# A nanobody at the helices of an acylphosphatase

A leucine on one helix of the target, an acylphosphatase from Gammaproteobacteria, sits in the middle of this binding site, with a second leucine beside it and glutamines nearby. The binder is a nanobody. Every structure and outcome here comes from computer prediction, with nothing measured in a lab.

Target sequence: MQKKAINCIVSGRVQGVGFRMSTSQQCKLLGLKGWVRNLDNGNVEVYVCGDQNLLIQIHKWLLHGPSLAKVINVECVNTDYQEYEDFSIR

Starting nanobody: DVQLVESGGGLVQAGGSLRVSCAASGRIPSGSRLGWFRQAPGKEREFVAAIEWGGDSAYYADSVKGRFTISRDSAKNTVYLQMNSLKPEDTAVYYCAAIIISKSRSSDDYVNKLYWGQGTQVTVSS

Residues are numbered sequentially along each chain, not by an antibody scheme. The central leucine is the target's L29. The nanobody meets it and its neighbors with all three binding loops (CDR1, CDR2 and CDR3) and with framework residues F37, F47 and W116. All mutations are in the nanobody, and each step is made on, and compared with, the best design so far.

## CDR3 and the target's L29 helix

Step 1. In CDR3, I99 lies against the target's Q26, L29 and L30, and N112 hydrogen-bonds to Q26. With I99H and N112H, does binding drop?

Result: Yes, predicted binding drops sharply, and no reliable complex emerges. A polar ring at 99 may be a poor partner for two leucines, though either histidine could be responsible. The starting design stays.

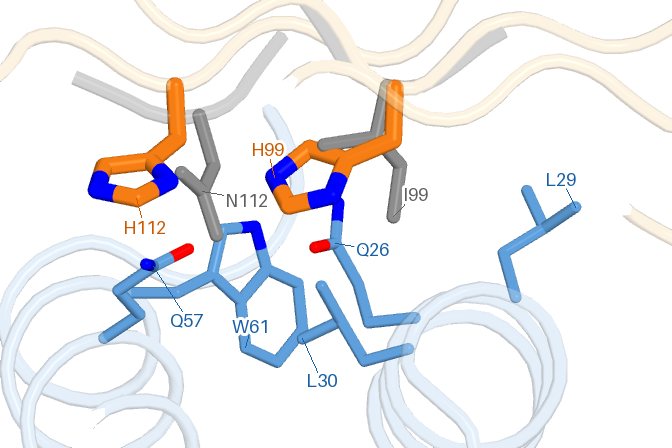
I99H and N112H laid onto the earlier pose near the target's Q26, L29 and L30, with old side chains gray, new ones orange and target residues blue. These views use one predicted model apiece and draw its polar contacts as dashes; the description keeps to bonds found in a majority of the models.

Step 2. R33 in CDR1 contacts the target's L29, L30 and L54 and hydrogen-bonds to the L30 backbone. In CDR3, I101 grazes the target's Q57 and L114 rests on Q25. What do R33G, I101F and L114Y do to the interaction?

Result: They loosen it greatly in the prediction and are discarded. With no dependable pose, the cause is a guess: glycine would uncover the leucines, while tyrosine may crowd the helix.

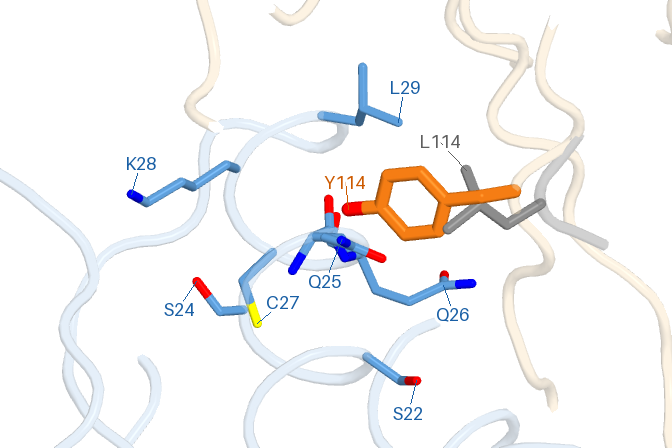
L114Y laid onto the earlier pose near the target's Q25, Q26 and L29.

Step 3. I99 covers the target's Q26, L29 and L30, I101 skims Q57, and L114 meets Q25. What's the verdict on I99L, I101N and L114N?

Result: Unfavorable, with much weaker predicted binding and no convincing placement. The two asparagines trade hydrocarbon for amides, which are probably harder to bury. The starting design remains.

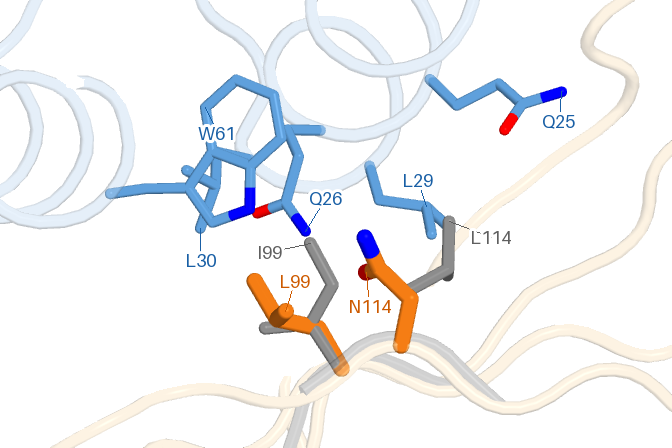
I99L and L114N overlaid on the earlier pose by the target's Q25, Q26, L29 and L30.

## Around the target's L29, L30 and G31

Step 4. In CDR2, A50 brushes the target's L29 and Y59 lies on G31. With A50F and Y59D, does binding drop?

Result: Yes, the modelled binding falls steeply, the pose becomes uncertain, and neither mutation is kept. Phenylalanine may not fit beside L29, and aspartate would replace a broad ring with a charge near backbone carbonyls.

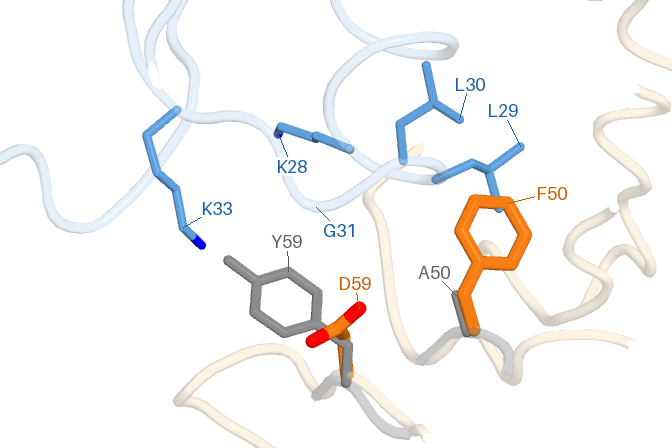
A50F and Y59D laid onto the earlier pose by the target's K28, L29 and G31.

Step 5. G35 in CDR1 just reaches the target's L29, Y59 covers G31, and N112 bonds to Q26. What do G35M, Y59R and N112I do to the interaction?

Result: They are predicted to loosen it severely, leaving no trustworthy complex, and are set aside. One possibility is that glycine's missing side chain leaves room that L29 needs.

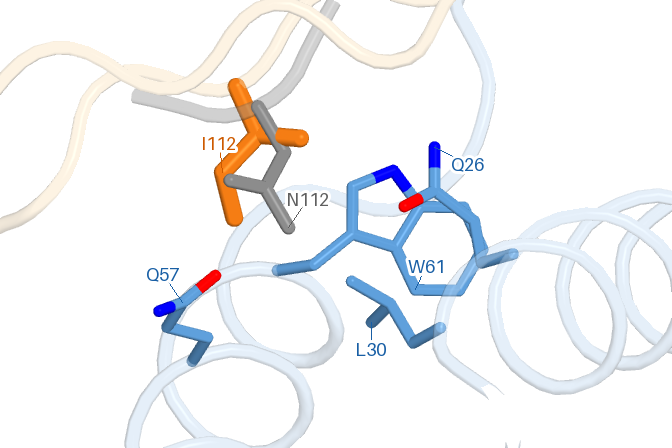
N112I overlaid on the earlier pose among the target's Q26, L30, Q57 and W61.

Step 6. G35 again borders the target's L29, and N112 has its hydrogen bond to Q26. What's the verdict on G35K and N112D?

Result: Unfavorable: computed binding is far weaker, with no settled pose. Both mutations put a charge near the target's leucines, where shedding water is probably costly. The starting design is still the best design so far.

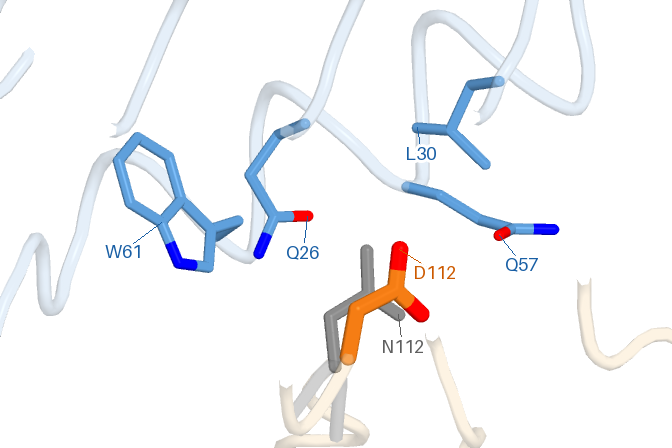
N112D laid onto the earlier pose near the target's Q26, L30, Q57 and W61.

## The face spanning the target's L30 and Q57

Step 7. In CDR3, S106 makes no lasting contact with the target, while N112 hydrogen-bonds to the target's Q26. With S106G and N112M, does binding drop?

Result: No, predicted binding climbs, and both mutations are carried forward. M112 nestles against the target's L30, Q57, I58 and W61, while G106 stays out of contact. The nanobody's L114 shifts from Q25 to Q26, and R33 loses its backbone hydrogen bond. A flexible, nonpolar methionine plausibly suits this greasy patch, though the glycine may also help by reshaping the loop.

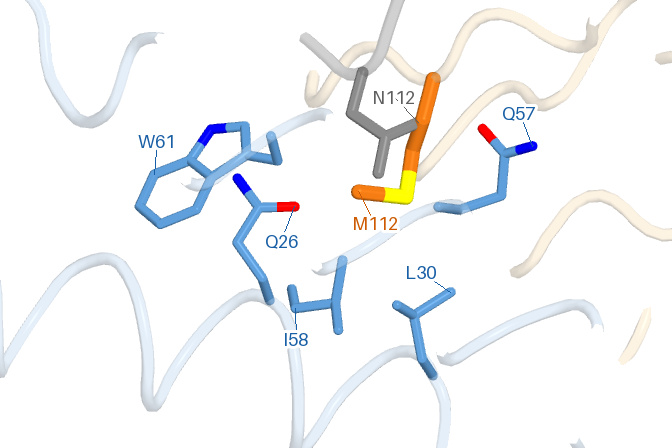
N112M among the target's Q26, L30, Q57, I58 and W61.

Step 8. R33 rests on the target's L29 and L30. Y59 now contacts L29, L30 and G31 and hydrogen-bonds to the L29 backbone, while Y110 in CDR3 grazes the target's Q57 and K60. What do R33Y, Y59H and Y110D do to the interaction?

Result: They tighten it in the prediction, giving a new best design so far. Y33 lies on the target's L30 and L54. H59 keeps contact with L30 and G31 and hydrogen-bonds to the backbone at K28, L29 and G31. D110 hydrogen-bonds to Q57, and the nanobody's I101 settles against that glutamine too. A compact polar ring may suit the exposed backbone where the helix ends, but the credit cannot be divided among the three.

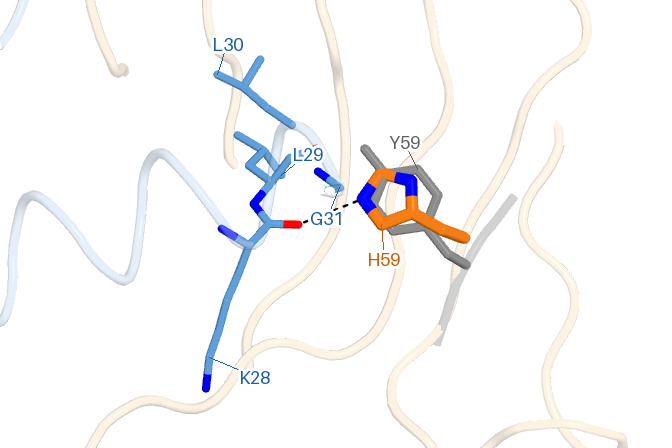
Y59H beside the target's K28, L29, L30 and G31.

## The edges of the patch: the target's Q26, G31 and K60

Step 9. D109 in CDR3 forms a salt bridge with the target's K60, and L114 leans on Q26. What's the verdict on D109Q and L114I?

Result: Unfavorable, with far weaker computed binding and no credible pose, so both are discarded. Glutamine gives up the charge, and isoleucine branches closer to the backbone than leucine. Either could matter.

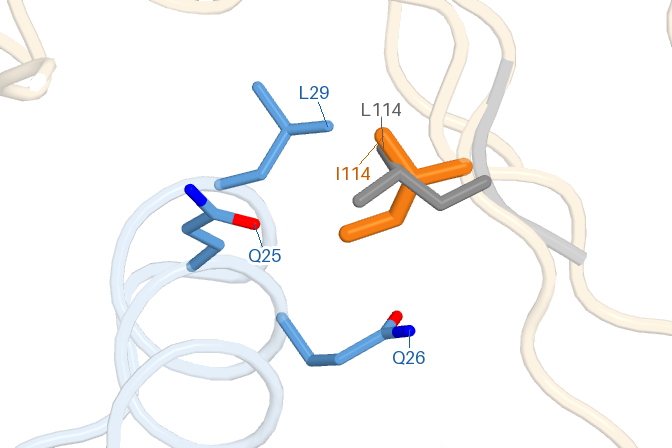
L114I overlaid on the earlier pose near the target's Q25, Q26 and L29.

Step 10. H59 bonds to the target's backbone at K28, L29 and G31, I99 covers Q26, L29 and L30, and D110 bonds to Q57. With H59F, I99L and D110R, does binding drop?

Result: Yes, predicted binding drops, and the step 8 design stays. F59 still touches the target's L30 and G31 but cannot make the hydrogen bonds. R110 only skims Q57 and K60, and L99 keeps the old contacts. The nanobody's Y33 gains L29, while I101 and L114 slip off Q57 and Q26. The lost hydrogen bonds are a likely cause, perhaps with repulsion between arginine and K60.

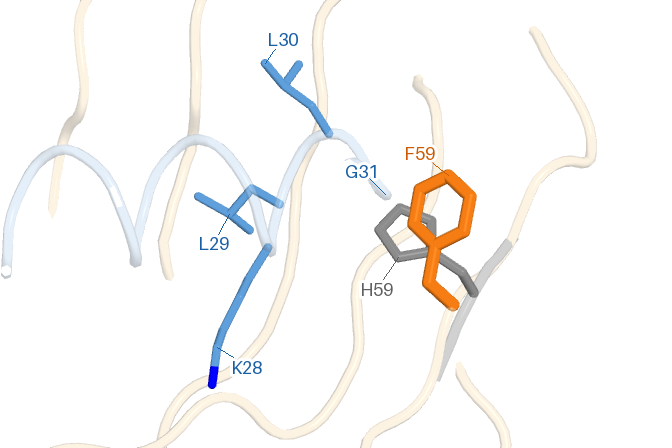
H59F next to the target's K28, L29, L30 and G31.

## CDR1 and CDR3 over the target's leucines

Step 11. L34 in CDR1 brushes the target's L29, I99 lies on Q26, L29 and L30, and S107 in CDR3 has no regular partner. What do L34V, I99V and S107G do to the interaction?

Result: They tighten the modelled interaction, and all three go forward. The new residues contact what the old ones did. The nanobody's Y33 gains the target's L29, and D109 loses its salt bridge to K60, which therefore looks dispensable. Smaller side chains may let the loops settle, but the contacts do not clearly explain the gain.

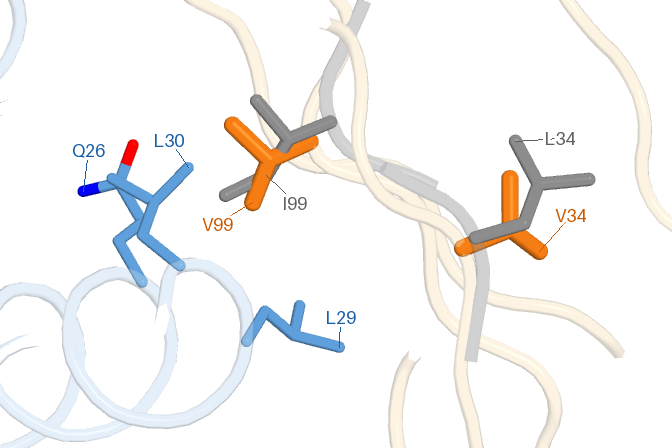
I99V and L34V by the target's Q26, L29 and L30.

Step 12. G35 borders the target's L29, H59 bonds to the backbone around it, and D109 now only grazes K60. What's the verdict on G35R, H59K and D109N?

Result: Unfavorable: expected binding is much weaker, the placement is unreliable, and the step 11 design stays. As with methionine and lysine, a long side chain at 35 may collide with L29, although lysine at 59 could also upset the backbone bonds.

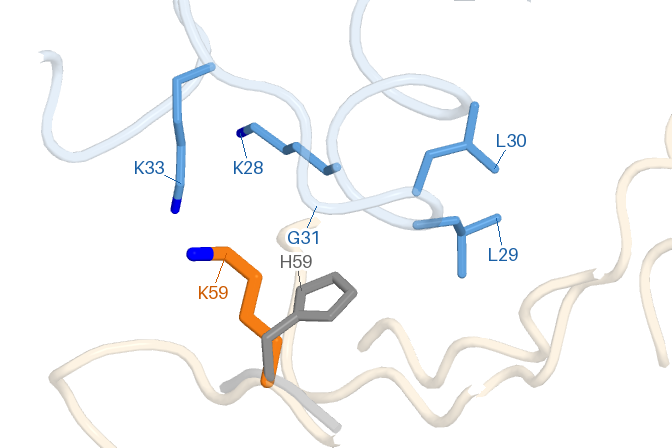
H59K laid onto the earlier pose near the target's K28, L29, L30 and G31.

## The target's Q57 and its surroundings

Step 13. I101 rests on the target's Q57, and M112 touches Q26, L30, Q57, I58 and W61. With I101Q and M112F, does binding drop?

Result: Yes, it drops in the prediction, and neither is kept. Q101 drifts out of contact, and F112 holds only the target's Q57. The nanobody's V99 loses L30 and D110 loses Q57, while L114 picks up Q25. A rigid ring apparently cannot follow the surface as methionine does, so hydrophobicity alone seems insufficient.

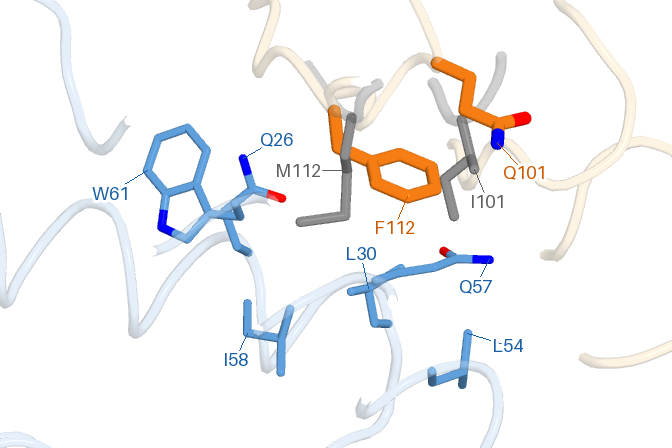
M112F and I101Q near the target's L30, Q57, I58 and W61.

Step 14. D109 skims the target's K60, D110 touches and hydrogen-bonds to Q57, and L114 meets Q26. What do D109G, D110S and L114V do to the interaction?

Result: They loosen it greatly in the prediction, with no dependable complex, and are discarded. Serine and valine may be too short to reach their partners, and another glycine could leave CDR3 too floppy.

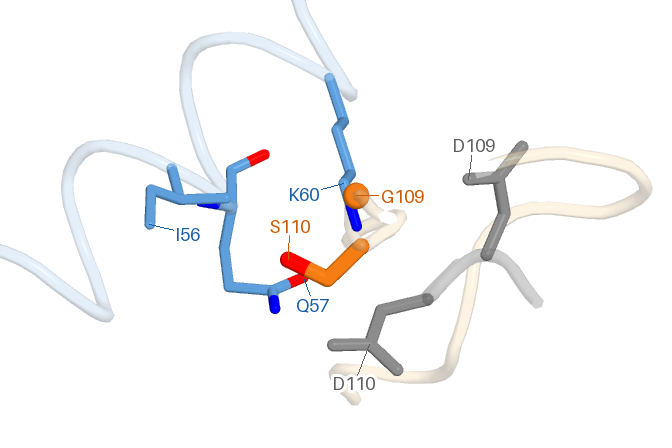
D109G and D110S overlaid on the earlier pose by the target's Q57 and K60.

Step 15. Y33 covers the target's L29, L30 and L54, while I101 and D110 both hold Q57. What's the verdict on Y33W, I101F and D110N?

Result: Unfavorable, with weaker predicted binding, so the step 11 design remains. W33 keeps only the target's L30, and N110 merely brushes Q57. F101 touches both L30 and Q57, but the nanobody's M112 loses Q26. The larger rings may compete for space, and a neutral amide is probably a poorer hydrogen-bond acceptor than aspartate.

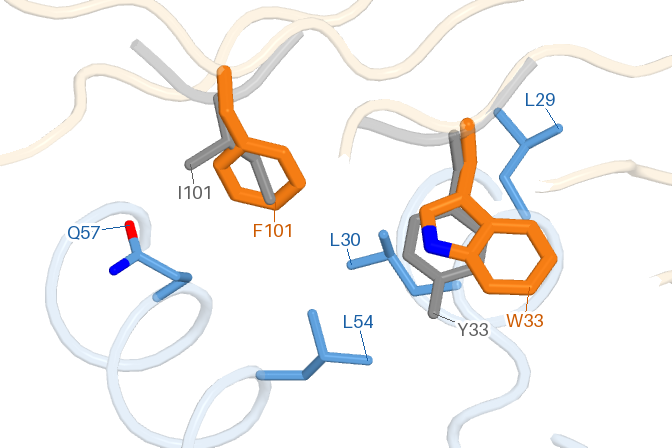
Y33W and I101F by the target's L29, L30, L54 and Q57.

Step 16. A50 now sits against the target's L29, D110 bonds to Q57, and L114 rests on Q26. With A50V, D110P and L114Y, does binding drop?

Result: Yes, computed binding falls steeply, no pose is convincing, and the variant is discarded. Proline has no side-chain hydrogen bond to offer and constrains the loop, while the other two mutations add bulk where space may be short.

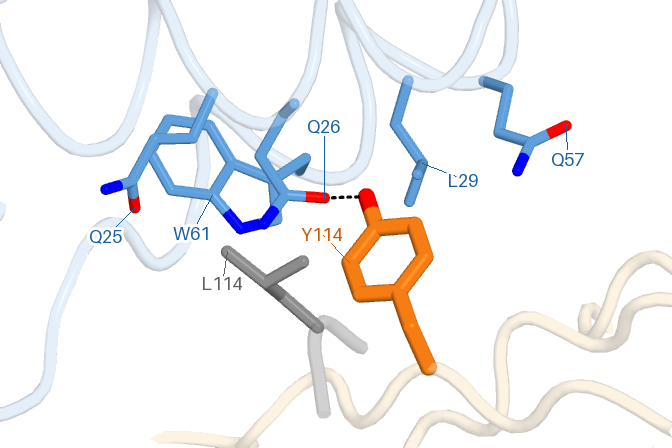
L114Y near the target's Q25, Q26 and L29.

Step 17. A50 contacts the target's L29, and D110 contacts and bonds to Q57. What do A50Y and D110Y do to the interaction?

Result: They loosen it severely in the prediction, leaving the pose uncertain, and are not kept. Tyrosine at 110 was compatible with a complex in earlier designs, so suspicion falls more on a large ring at 50 crowding L29.

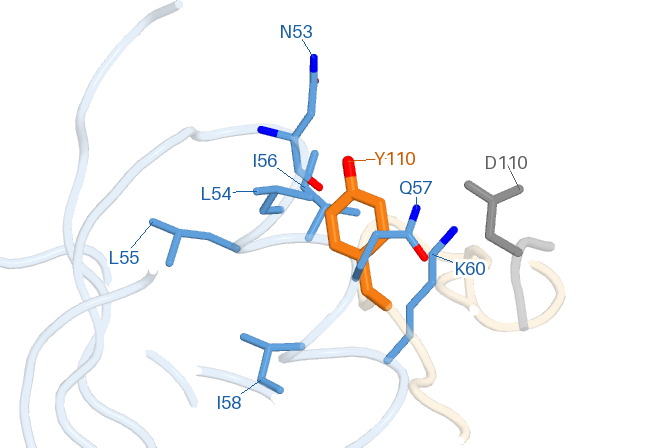
D110Y laid onto the earlier pose near the target's L54, Q57 and K60.

## The whole interface

The best design overall comes from step 11 and carries R33Y, L34V, Y59H, I99V, S106G, S107G, Y110D and N112M. Its predicted binding is far stronger than that of the starting design, and its interface is modelled with confidence.

Final nanobody: DVQLVESGGGLVQAGGSLRVSCAASGRIPSGSYVGWFRQAPGKEREFVAAIEWGGDSAHYADSVKGRFTISRDSAKNTVYLQMNSLKPEDTAVYYCAAVIISKSRGGDDDVMKLYWGQGTQVTVSS

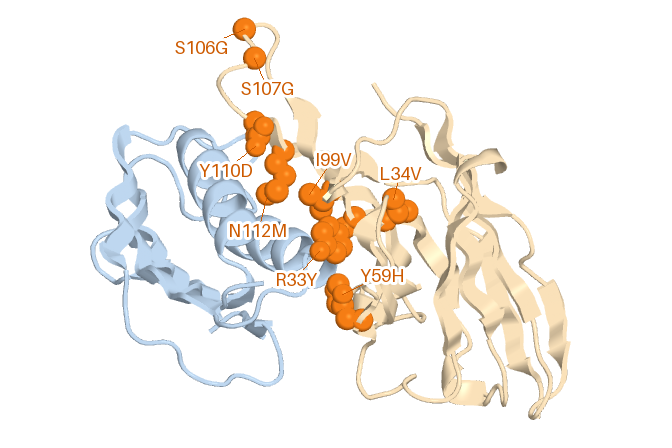
The final complex, with the target pale blue, the nanobody pale orange and the side chains that differ from the start as orange spheres.

What does this target want from a binder? The predictions favor a close, largely nonpolar fit around its L29 and L30. The nanobody supplies this with Y33, F37, F47, A97 and V99, while small G35 and A50 appear to leave the necessary room. A flexible methionine at 112 reaches on to the target's I58 and W61, and I101, L114 and W116 rest on its Q57, Q26 and Q25, respectively. At the edges, the predictions favor histidine at 59 for the target's backbone around G31, and aspartate at 110 for its Q57.

They argue against enlarging the nanobody's 35 or 50, replacing L114, putting a charge at 59, or putting a ring or charge at 112. A salt bridge to the target's K60 seems optional. Since every step combines mutations, these preferences are inferred from recurring patterns, and none is established for a single position alone.